The target is a four helix bundle protein from the Bacteroidota/Chlorobiota group, possibly just one domain of it.

Target sequence: MVESFRELRVYKEAFQAARTIFRCTESWPKEERYALTDQIRRSSRSVFANVAEAWRKRRYPKHFISKLSDADAEAAETRAWLDAALDHSYIDQQTYDDLDATYDQISGSLVKMMTNTDQWCGPADQVREDQPVYDTDTNPSQTPAPPDARTQP

Starting nanobody, numbered sequentially along the chain: EVQLVESGGGLVRAGGSLRLSCAASLRSGSYSPYGMGWFRQDPGKEREFVAAIFIKYSATSYPDSVKGRFTISKDNARNAVYLQMNNLKPEDTAVYYCAVEVVSKYTVEFKFYWGQGTQVTVSS

A model of the two together, with the target as the first chain:
């Protein structure tokens, strides 16, 4: 049963990616502290923060989708800042490829959640948080057993 | 829990090279490696960051003092990292500590473990 947003695979992946960006940016020029460094740290952190908000709003499918859409936008913004970091030679090509692919995968997971709201929200889910939602093989982000929508959780 | 074994330290003349090795042994199935790296310390000073590699992302990080001279690499099959140190200078003399950062498979908890250290001495 998924009892916290912290158990969501997409949350864990976004958190780890943001931590990696935090560590990579520590060596960037100090002139970027209030510019590119600040922007990429903010956007990467906003991805998992918006996932946490979406989780608490899953009783209301439109609000759930809205916050996941915000998370997806922040993932895209993070990818744009990675483009800039590569262009400025702050990261090498391999670091760029790995992080860019990570945010692409995060975005894919968010889209799957937004298109499968019955798995997460459901018509009466507001009072039956642990009731079954649609079982979908295409939602691997719930590794510890959250994808089994027909069980508590 | 996690045990680290460093090797490869020693005495070398300025301009020489050394290759440090560190192998991590994880006993708990609840954690996986997130990052590994090297720190160094002179007596009476705080440990200084030297190099890190993020296991999943292959990203590396170095301070300016070693960038271009030191290269960290990984061997995922052995949970090991290597530090190739080229063009060594007397100021690189220190005890070098391997470190591993592990992450919980179930939460966002991270834990950090240190090796016992290996001496690197660079003579003029």
């Amino acid at each position: 049963m998924v009892e916290s947003f912290r158990e969501l695979r997409v949350y864990k992946e976004a958190f780890q990616a943001a931590r990696t960006i935090f560590r990579c940016t520590e060596s960037w020029p100090k002139e970027e502290r209030y510019a590119l460094t600040d922007q990429i740290r903010r956007s990467s952190r906003s991805v998992f923060a918006n996932v946490a908000e979406a989780w608490r709003k899953r009783r209301y499918p439109k609000h759930f989708i809205s916050k996941l859409s915000d998370a997806d936008a922040e993932a895209a913004e993070t990818r744009a800042w990675l483009d800039a970091a590569l262009d400025h030679s702050y990261i090498d090509q391999q670091t760029y490829d790995d992080l860019d692919a990570t945010y692409d995968q995060i975005s894919g997971s968010l889209v799957k959640m937004m298109t499968n709201t019955d798995q997460w929200c459901g018509p009466a889910d507001q009072v039956r948080e642990d009731q079954p939602v649609y079982d979908t093989d295409t939602n691997p982000s719930q590794t510890p057993a959250p994808p089994d929508a027909r069980t508590q959780p | 829990e996690v045990q680290l074994v460093e090797s490869g330290g020693g005495l070398v003349r300025a301009g020489g090279s050394l290759r440090l090795s560190c192998a991590a042994s994880l006993r708990s199935g609840s954690y996986s490696p997130y990052g590994m790296g090297w720190f160094r310390q002179d007596p009476g000073k705080e440990r200084e960051f030297v190099a890190a590699i993020f296991i999943k992302y292959s990203a590396t990080s170095y301070p300016d003092s070693v960038k271009g001279r030191f290269t960290i690499s990984k061997d995922n099959a052995r949970n090991a990292v290597y530090l190739q140190m080229n063009n060594l200078k007397p100021e690189d003399t220190a005890v070098y500590y391997c470190a591993v950062e592990v992450v919980s498979k179930y939460t966002v908890e991270f834990k950090f473990y240190w090796g016992q250290g290996t001496q690197v001495t660079v003579s003029s």

All structures and outcomes here are computed predictions, and none has been tested experimentally.

## Step 1: positions 54 and 57

In the binder's CDR2, F to Y at position 54 together with Y to F at position 57 gives a predicted gain. Y54 rests against the target's T20 and R23, as F54 did. F57 keeps the tyrosine's contacts with target Q16, T20, L99 and T102, and adds A17 as the pose shifts. A hydroxyl plausibly suits the polar surroundings of R23, and a plain ring the patch around L99, but neither substitution can be credited alone. Both go into the parent sequence.

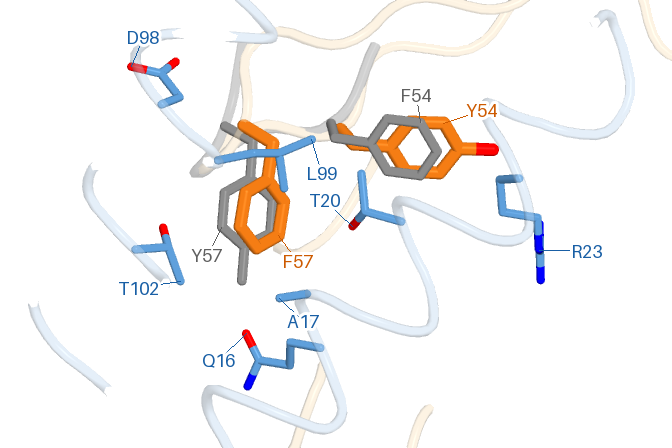
F to Y at position 54 and Y to F at position 57 near target Q16, A17, T20, R23 and L99, with old side chains gray, new ones orange and target residues blue. In every panel, a dashed line is a polar contact in that particular model; the text follows the consensus of the predictions, so the two can differ.

## Step 2: positions 34 and 110

Y to I at position 34 in CDR1, with F to Y at position 110 in CDR3, produces a large predicted loss. In the parent, Y34 lies against target R19 and hydrogen bonds to T20, including its backbone, while F110 touches target F15 and R19. The variant has no reliable pose. Isoleucine cannot make those side-chain hydrogen bonds, and the added hydroxyl at 110 may fit poorly, so either could be responsible. Both are dropped.

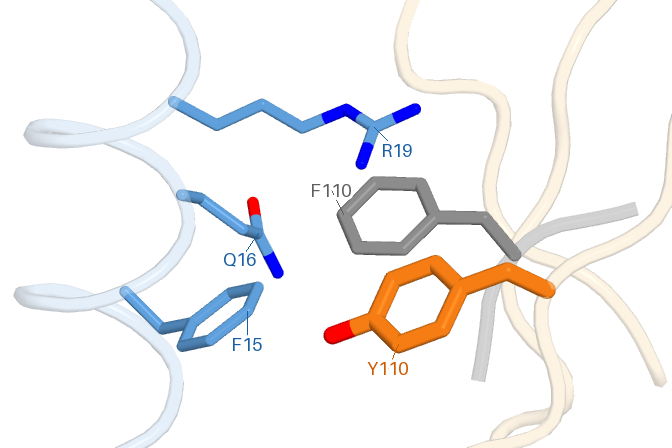
F to Y at position 110, overlaid on the parent's pose near target F15, Q16 and R19.

## Step 3: position 101

With E to W at position 101 in CDR3, the result is a large predicted loss. E101 forms a salt bridge with the target's R19 in the parent, and the tryptophan variant cannot be placed with confidence. Losing the negative charge opposite that arginine is the likely cause, so E101 stays.

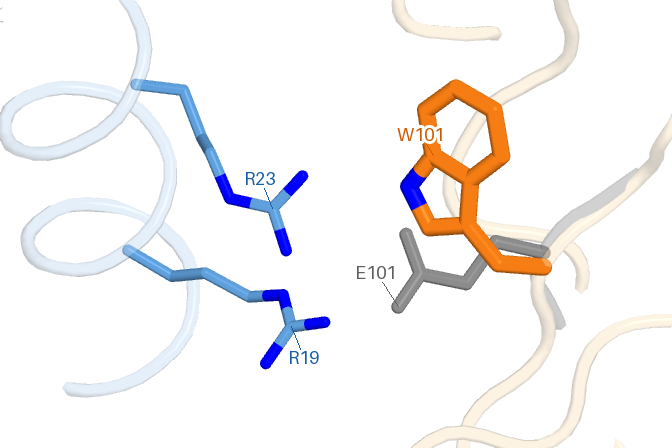
E to W at position 101, overlaid on the parent's pose near target R19 and R23.

## Step 4: positions 54 and 56

Combining Y to R at position 54 with K to N at position 56 leads to a large predicted loss, with no dependable pose. The first replaces a ring lying on target T20 and R23 with a positive charge that R23 may repel. The second removes a lysine that only grazes target E13, D98 and T102, but could still be attracted to the acidic residues there. The effects cannot be separated, and neither substitution is kept.

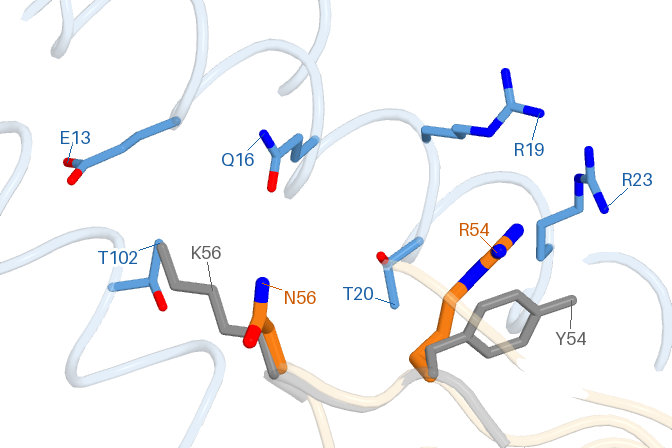
Y to R at position 54 and K to N at position 56, overlaid on the parent's pose near target E13, T20, R23 and T102.

## Step 5: position 107

T to V at position 107 in CDR3 leaves the prediction essentially unchanged. T107 only brushes the target's R6 and K12, and after a shift in pose V107 brushes K12 alone. The two side chains are similar in shape, and the hydroxyl apparently does little at this edge of the interface. The parent sequence keeps T107.

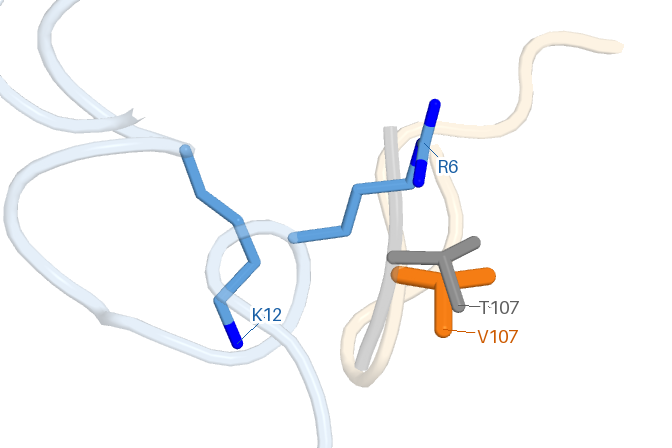
T to V at position 107, beside target R6 and K12.

## Step 6: positions 58 and 110

A large predicted loss follows S to M at position 58 in CDR2, paired with F to Y at position 110. The parent's S58 touches target Q94 and hydrogen bonds to D98, a bond that methionine's side chain cannot reproduce. F110 again gains a hydroxyl where it meets target F15 and R19. No convincing pose emerges, and both are discarded. Y110 has now appeared in two losses, but each time with a partner that could explain the result.

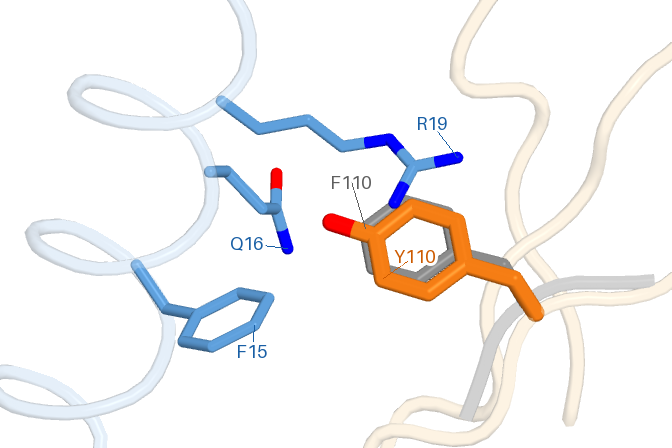
F to Y at position 110, overlaid on the parent's pose beside target F15, Q16 and R19.

## Step 7: position 59

A to Q at position 59 in CDR2 causes a large predicted loss. Alanine's methyl group sits against the target's T95, whereas the glutamine variant has no trustworthy pose. The loop probably approaches the helix too closely here to accommodate a long polar side chain. A59 remains.

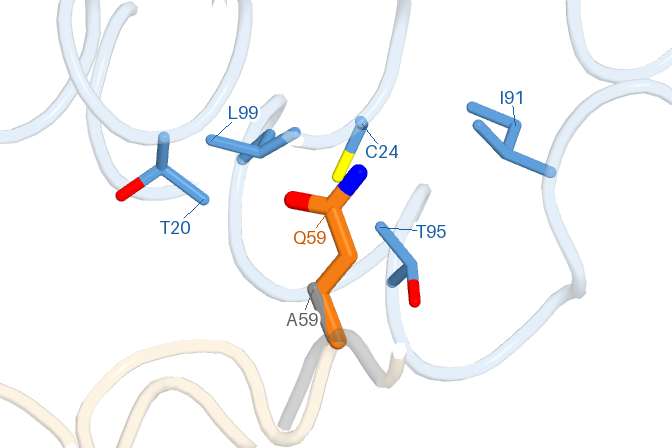
A to Q at position 59, overlaid on the parent's pose near target T20, C24, T95 and L99.

## Step 8: position 58

For S to E at position 58, the outcome is a large predicted loss. The serine contacts target Q94 and hydrogen bonds to D98, and with glutamate the complex is no longer confidently modelled. Like methionine in step 6, glutamate is longer and lacks the hydroxyl, which suggests a need for a small hydrogen bond donor. Its charge may also be repelled by D98. The parent keeps S58.

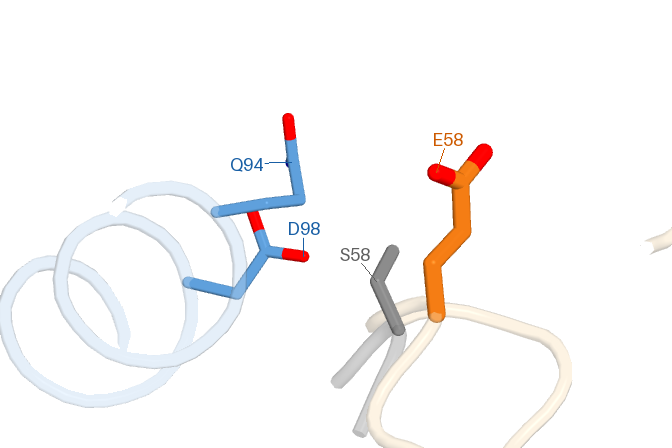
S to E at position 58, overlaid on the parent's pose near target Q94 and D98.

## Step 9: position 106

Y to R at position 106 in CDR3 brings a predicted gain. The tyrosine makes only glancing contact with the target's R6, E7 and K12, while the arginine forms a salt bridge with E7. The pose shifts and the binder's S58 loses its contact with target Q94, but the new charge pair appears to outweigh that. R106 joins the parent sequence.

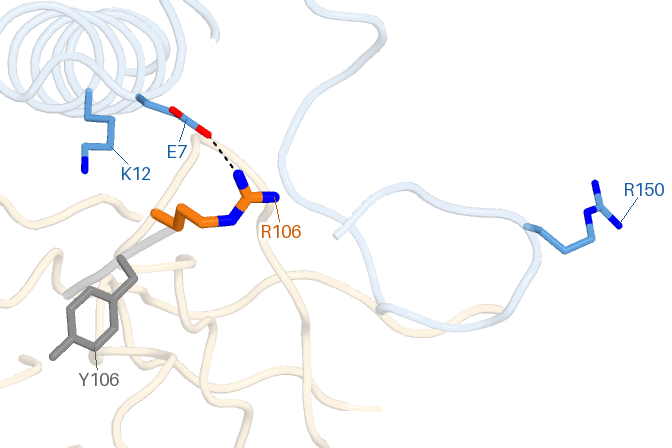
Y to R at position 106, with target E7, K12 and R150.

## Step 10: position 101

Substituting E to G at position 101 results in a large predicted loss. The salt bridge to target R19 is no longer possible, and no reliable pose is found. Since both the largest and the smallest residue do badly here, the missing carboxylate is a better explanation than size. E101 is retained.

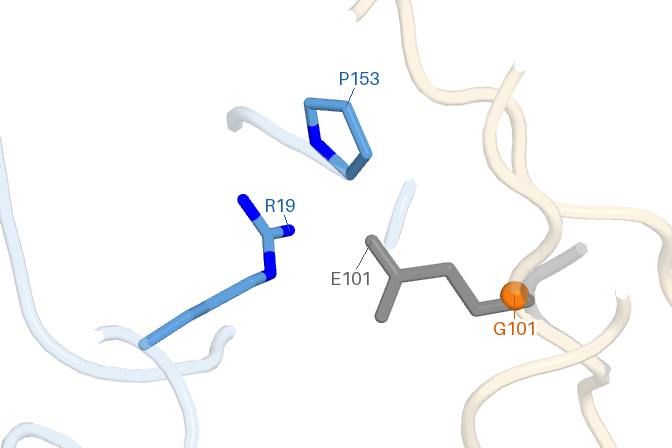
E to G at position 101, overlaid on the parent's pose near target R19 and P153.

## Step 11: positions 101 and 105

Together, E to L at position 101 and K to F at position 105 give a large predicted loss, and the binder's placement becomes uncertain. Leucine cannot replace the salt bridge to target R19, which by itself could account for the result. K105, also in CDR3, has a backbone hydrogen bond with target K12, so this step says little about which side chain belongs there. Neither substitution is carried forward.

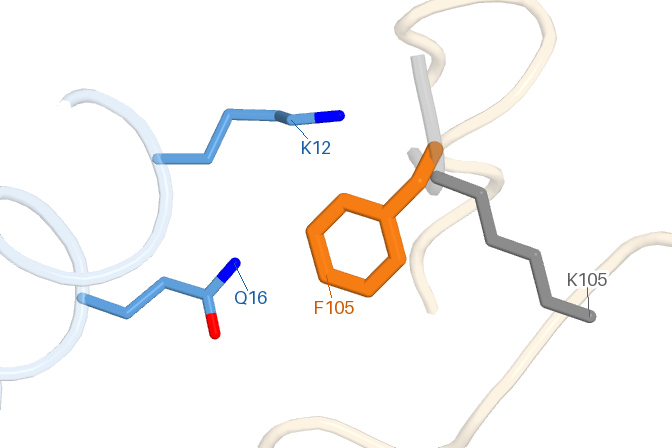
K to F at position 105, overlaid on the parent's pose near target K12 and Q16.

## Step 12: positions 54 and 59

Y to G at position 54 plus A to P at position 59 comes out as a large predicted loss. Glycine removes the ring that covers target T20 and R23. A59 now only skims target T20, C24 and T95, but proline adds bulk and restricts the backbone in a spot that already proved sensitive to glutamine. Either could explain the lack of a dependable pose, and the parent is unchanged.

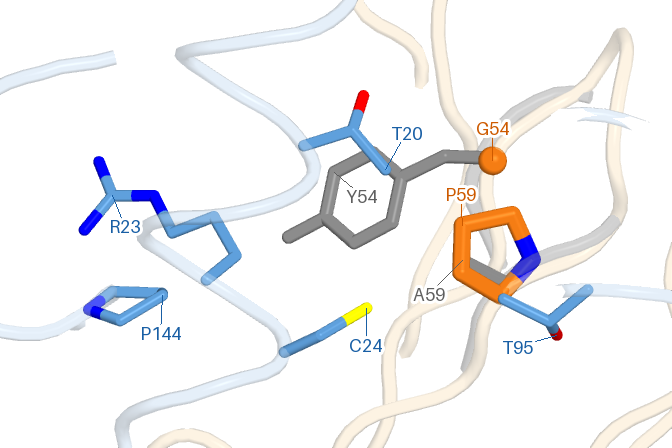
Y to G at position 54 and A to P at position 59, overlaid on the parent's pose near target T20, R23, C24 and T95.

## Step 13: positions 57 and 110

The pairing of F to Y at position 57 with F to R at position 110 yields a large predicted loss. In the parent, F57 contacts target Q16, A17, T20, L99 and T102, and F110 lies against target F15 and R19. The variant cannot be docked with confidence. Arginine is the more suspect substitution, since it removes an aromatic partner for F15 and puts a positive charge by R19. Both are set aside.

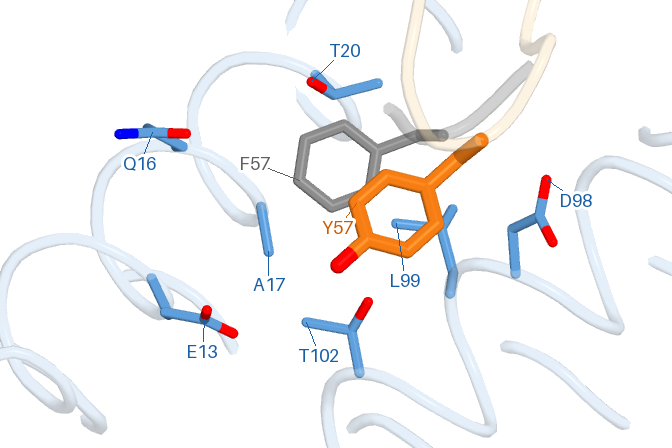
F to Y at position 57, overlaid on the parent's pose near target Q16, A17, T20, L99 and T102.

## Step 14: position 57

On its own, F to Y at position 57 makes no real predicted difference. The tyrosine keeps the ring's contacts with target Q16, A17, T20, L99 and T102, and adds a hydrogen bond to the A17 backbone in a shifted pose. That bond may merely repay the cost of taking the hydroxyl out of water. The result points to R110 as the problem in step 13. The parent sequence keeps F57.

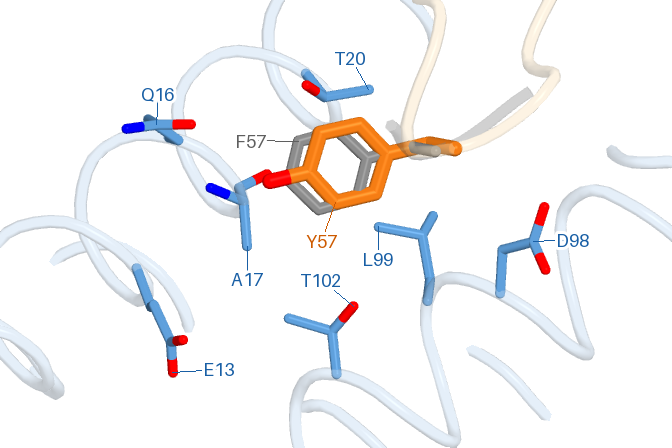
F to Y at position 57, among target Q16, A17, T20, L99 and T102.

## Step 15: position 57

F to L at position 57 gives a large predicted loss, with no credible pose. The phenylalanine spans target Q16, A17 and T20 on one helix and L99 and T102 on another. Leucine is also hydrophobic, but shorter and branched. Because both F and Y are accepted, the site seems to need the reach and flat face of an aromatic ring, and F57 stays.

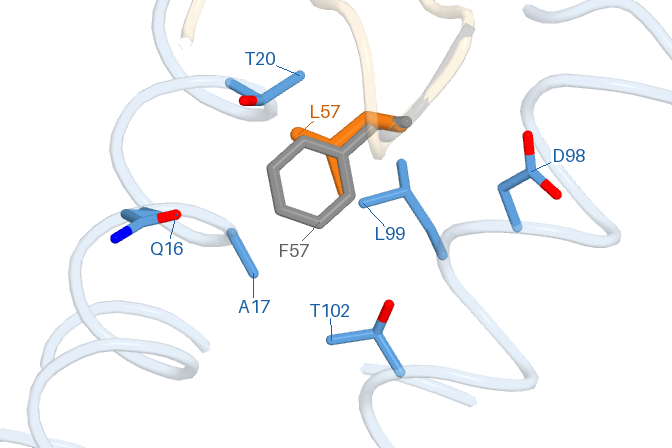
F to L at position 57, overlaid on the parent's pose near target Q16, A17, T20, L99 and T102.

## Step 16: positions 56 and 57

When K to N at position 56 accompanies F to Y at position 57, there is a large predicted loss and no reliable pose. Y57 alone preserved the ring's contacts and was neutral on this same parent, so the asparagine is implicated, at least in this combination. That is surprising, because K56 makes only marginal contact with target E13, Q16 and D98. Neither substitution is adopted.

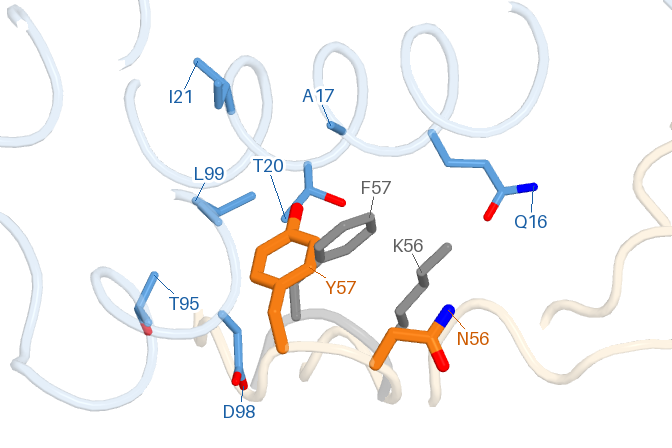
K to N at position 56 and F to Y at position 57, overlaid on the parent's pose near target Q16, A17, T20, D98 and L99.

## Step 17: position 56

A large predicted loss comes from K to V at position 56 alone. The variant has no well-defined pose, and the lysine's light contacts with target E13, Q16 and D98 hardly explain so much. Valine and asparagine both remove a positive charge near acidic residues, so electrostatic attraction may matter more than direct contact suggests. K56 is kept.

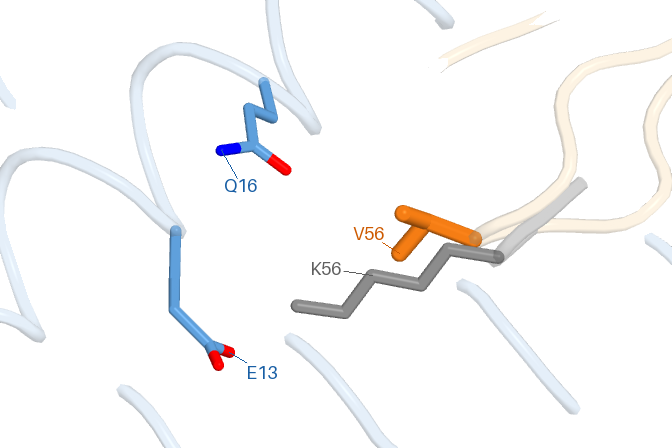
K to V at position 56, overlaid on the parent's pose near target E13 and Q16.

## Step 18: positions 35 and 102

G to A at position 35 in CDR1, with V to I at position 102 in CDR3, delivers a predicted gain. Neither position has a consistent contact with the target before or after, so their contacts do not explain it. The pose shifts, and the binder's S58 regains its contact with target Q94. The slightly larger side chains may help support the loops, though their contributions cannot be separated. Both are carried forward.

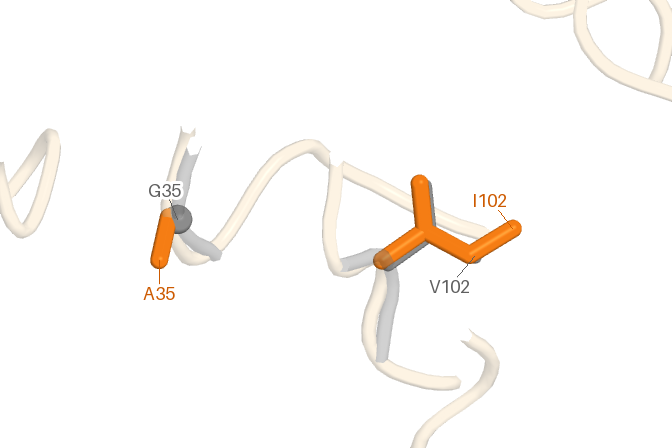
G to A at position 35 and V to I at position 102, with no target residue close enough to be drawn.

## The resulting design

The step 18 design is the best overall, with a confidently modelled interface and a large predicted gain over the start. It carries the substitutions from steps 1, 9 and 18: A35, Y54, F57, I102 and R106.

Final sequence: EVQLVESGGGLVRAGGSLRLSCAASLRSGSYSPYAMGWFRQDPGKEREFVAAIYIKFSATSYPDSVKGRFTISKDNARNAVYLQMNNLKPEDTAVYYCAVEIVSKRTVEFKFYWGQGTQVTVSS

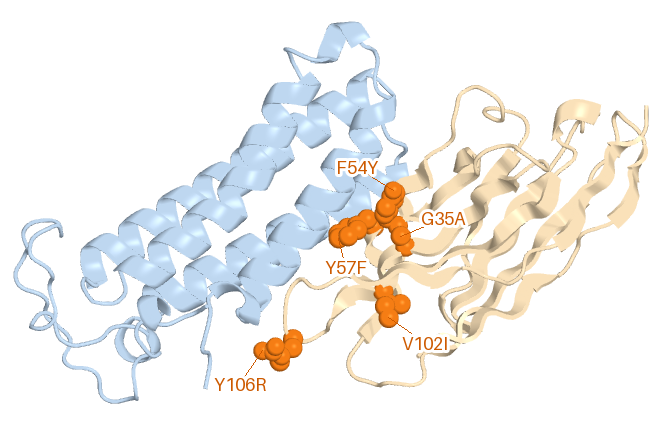
The whole final complex, with the target pale blue, the binder pale orange and the side chains that differ from the start as orange spheres.

## What this target wants

The predictions favor aromatic binder residues along the target helix that carries F15, Q16, R19 and T20. Position 57 needs a ring, F or Y, that also reaches target L99 and T102. Y54 covers target T20 and R23, Y34 hydrogen bonds to T20, and F110 lies against F15 and R19, although these positions were only varied alongside others. The binder's V103 adds contact with target Q16, and V108 with Y11, K12 and F15.

They also favor complementary charges. In the final model, the binder's E101 pairs with target R19, K56 with E13, and R106 with E7. Small residues suit the part of CDR2 facing the other helix, where S58 hydrogen bonds to target D98 and, through its backbone, to T95, and A59 sits against T95.

The substitutions to avoid, according to these predictions, are those that neutralize binder positions 56 or 101, remove the ring at 57, enlarge 58 or 59, or put an arginine at 110 beside the target's R19.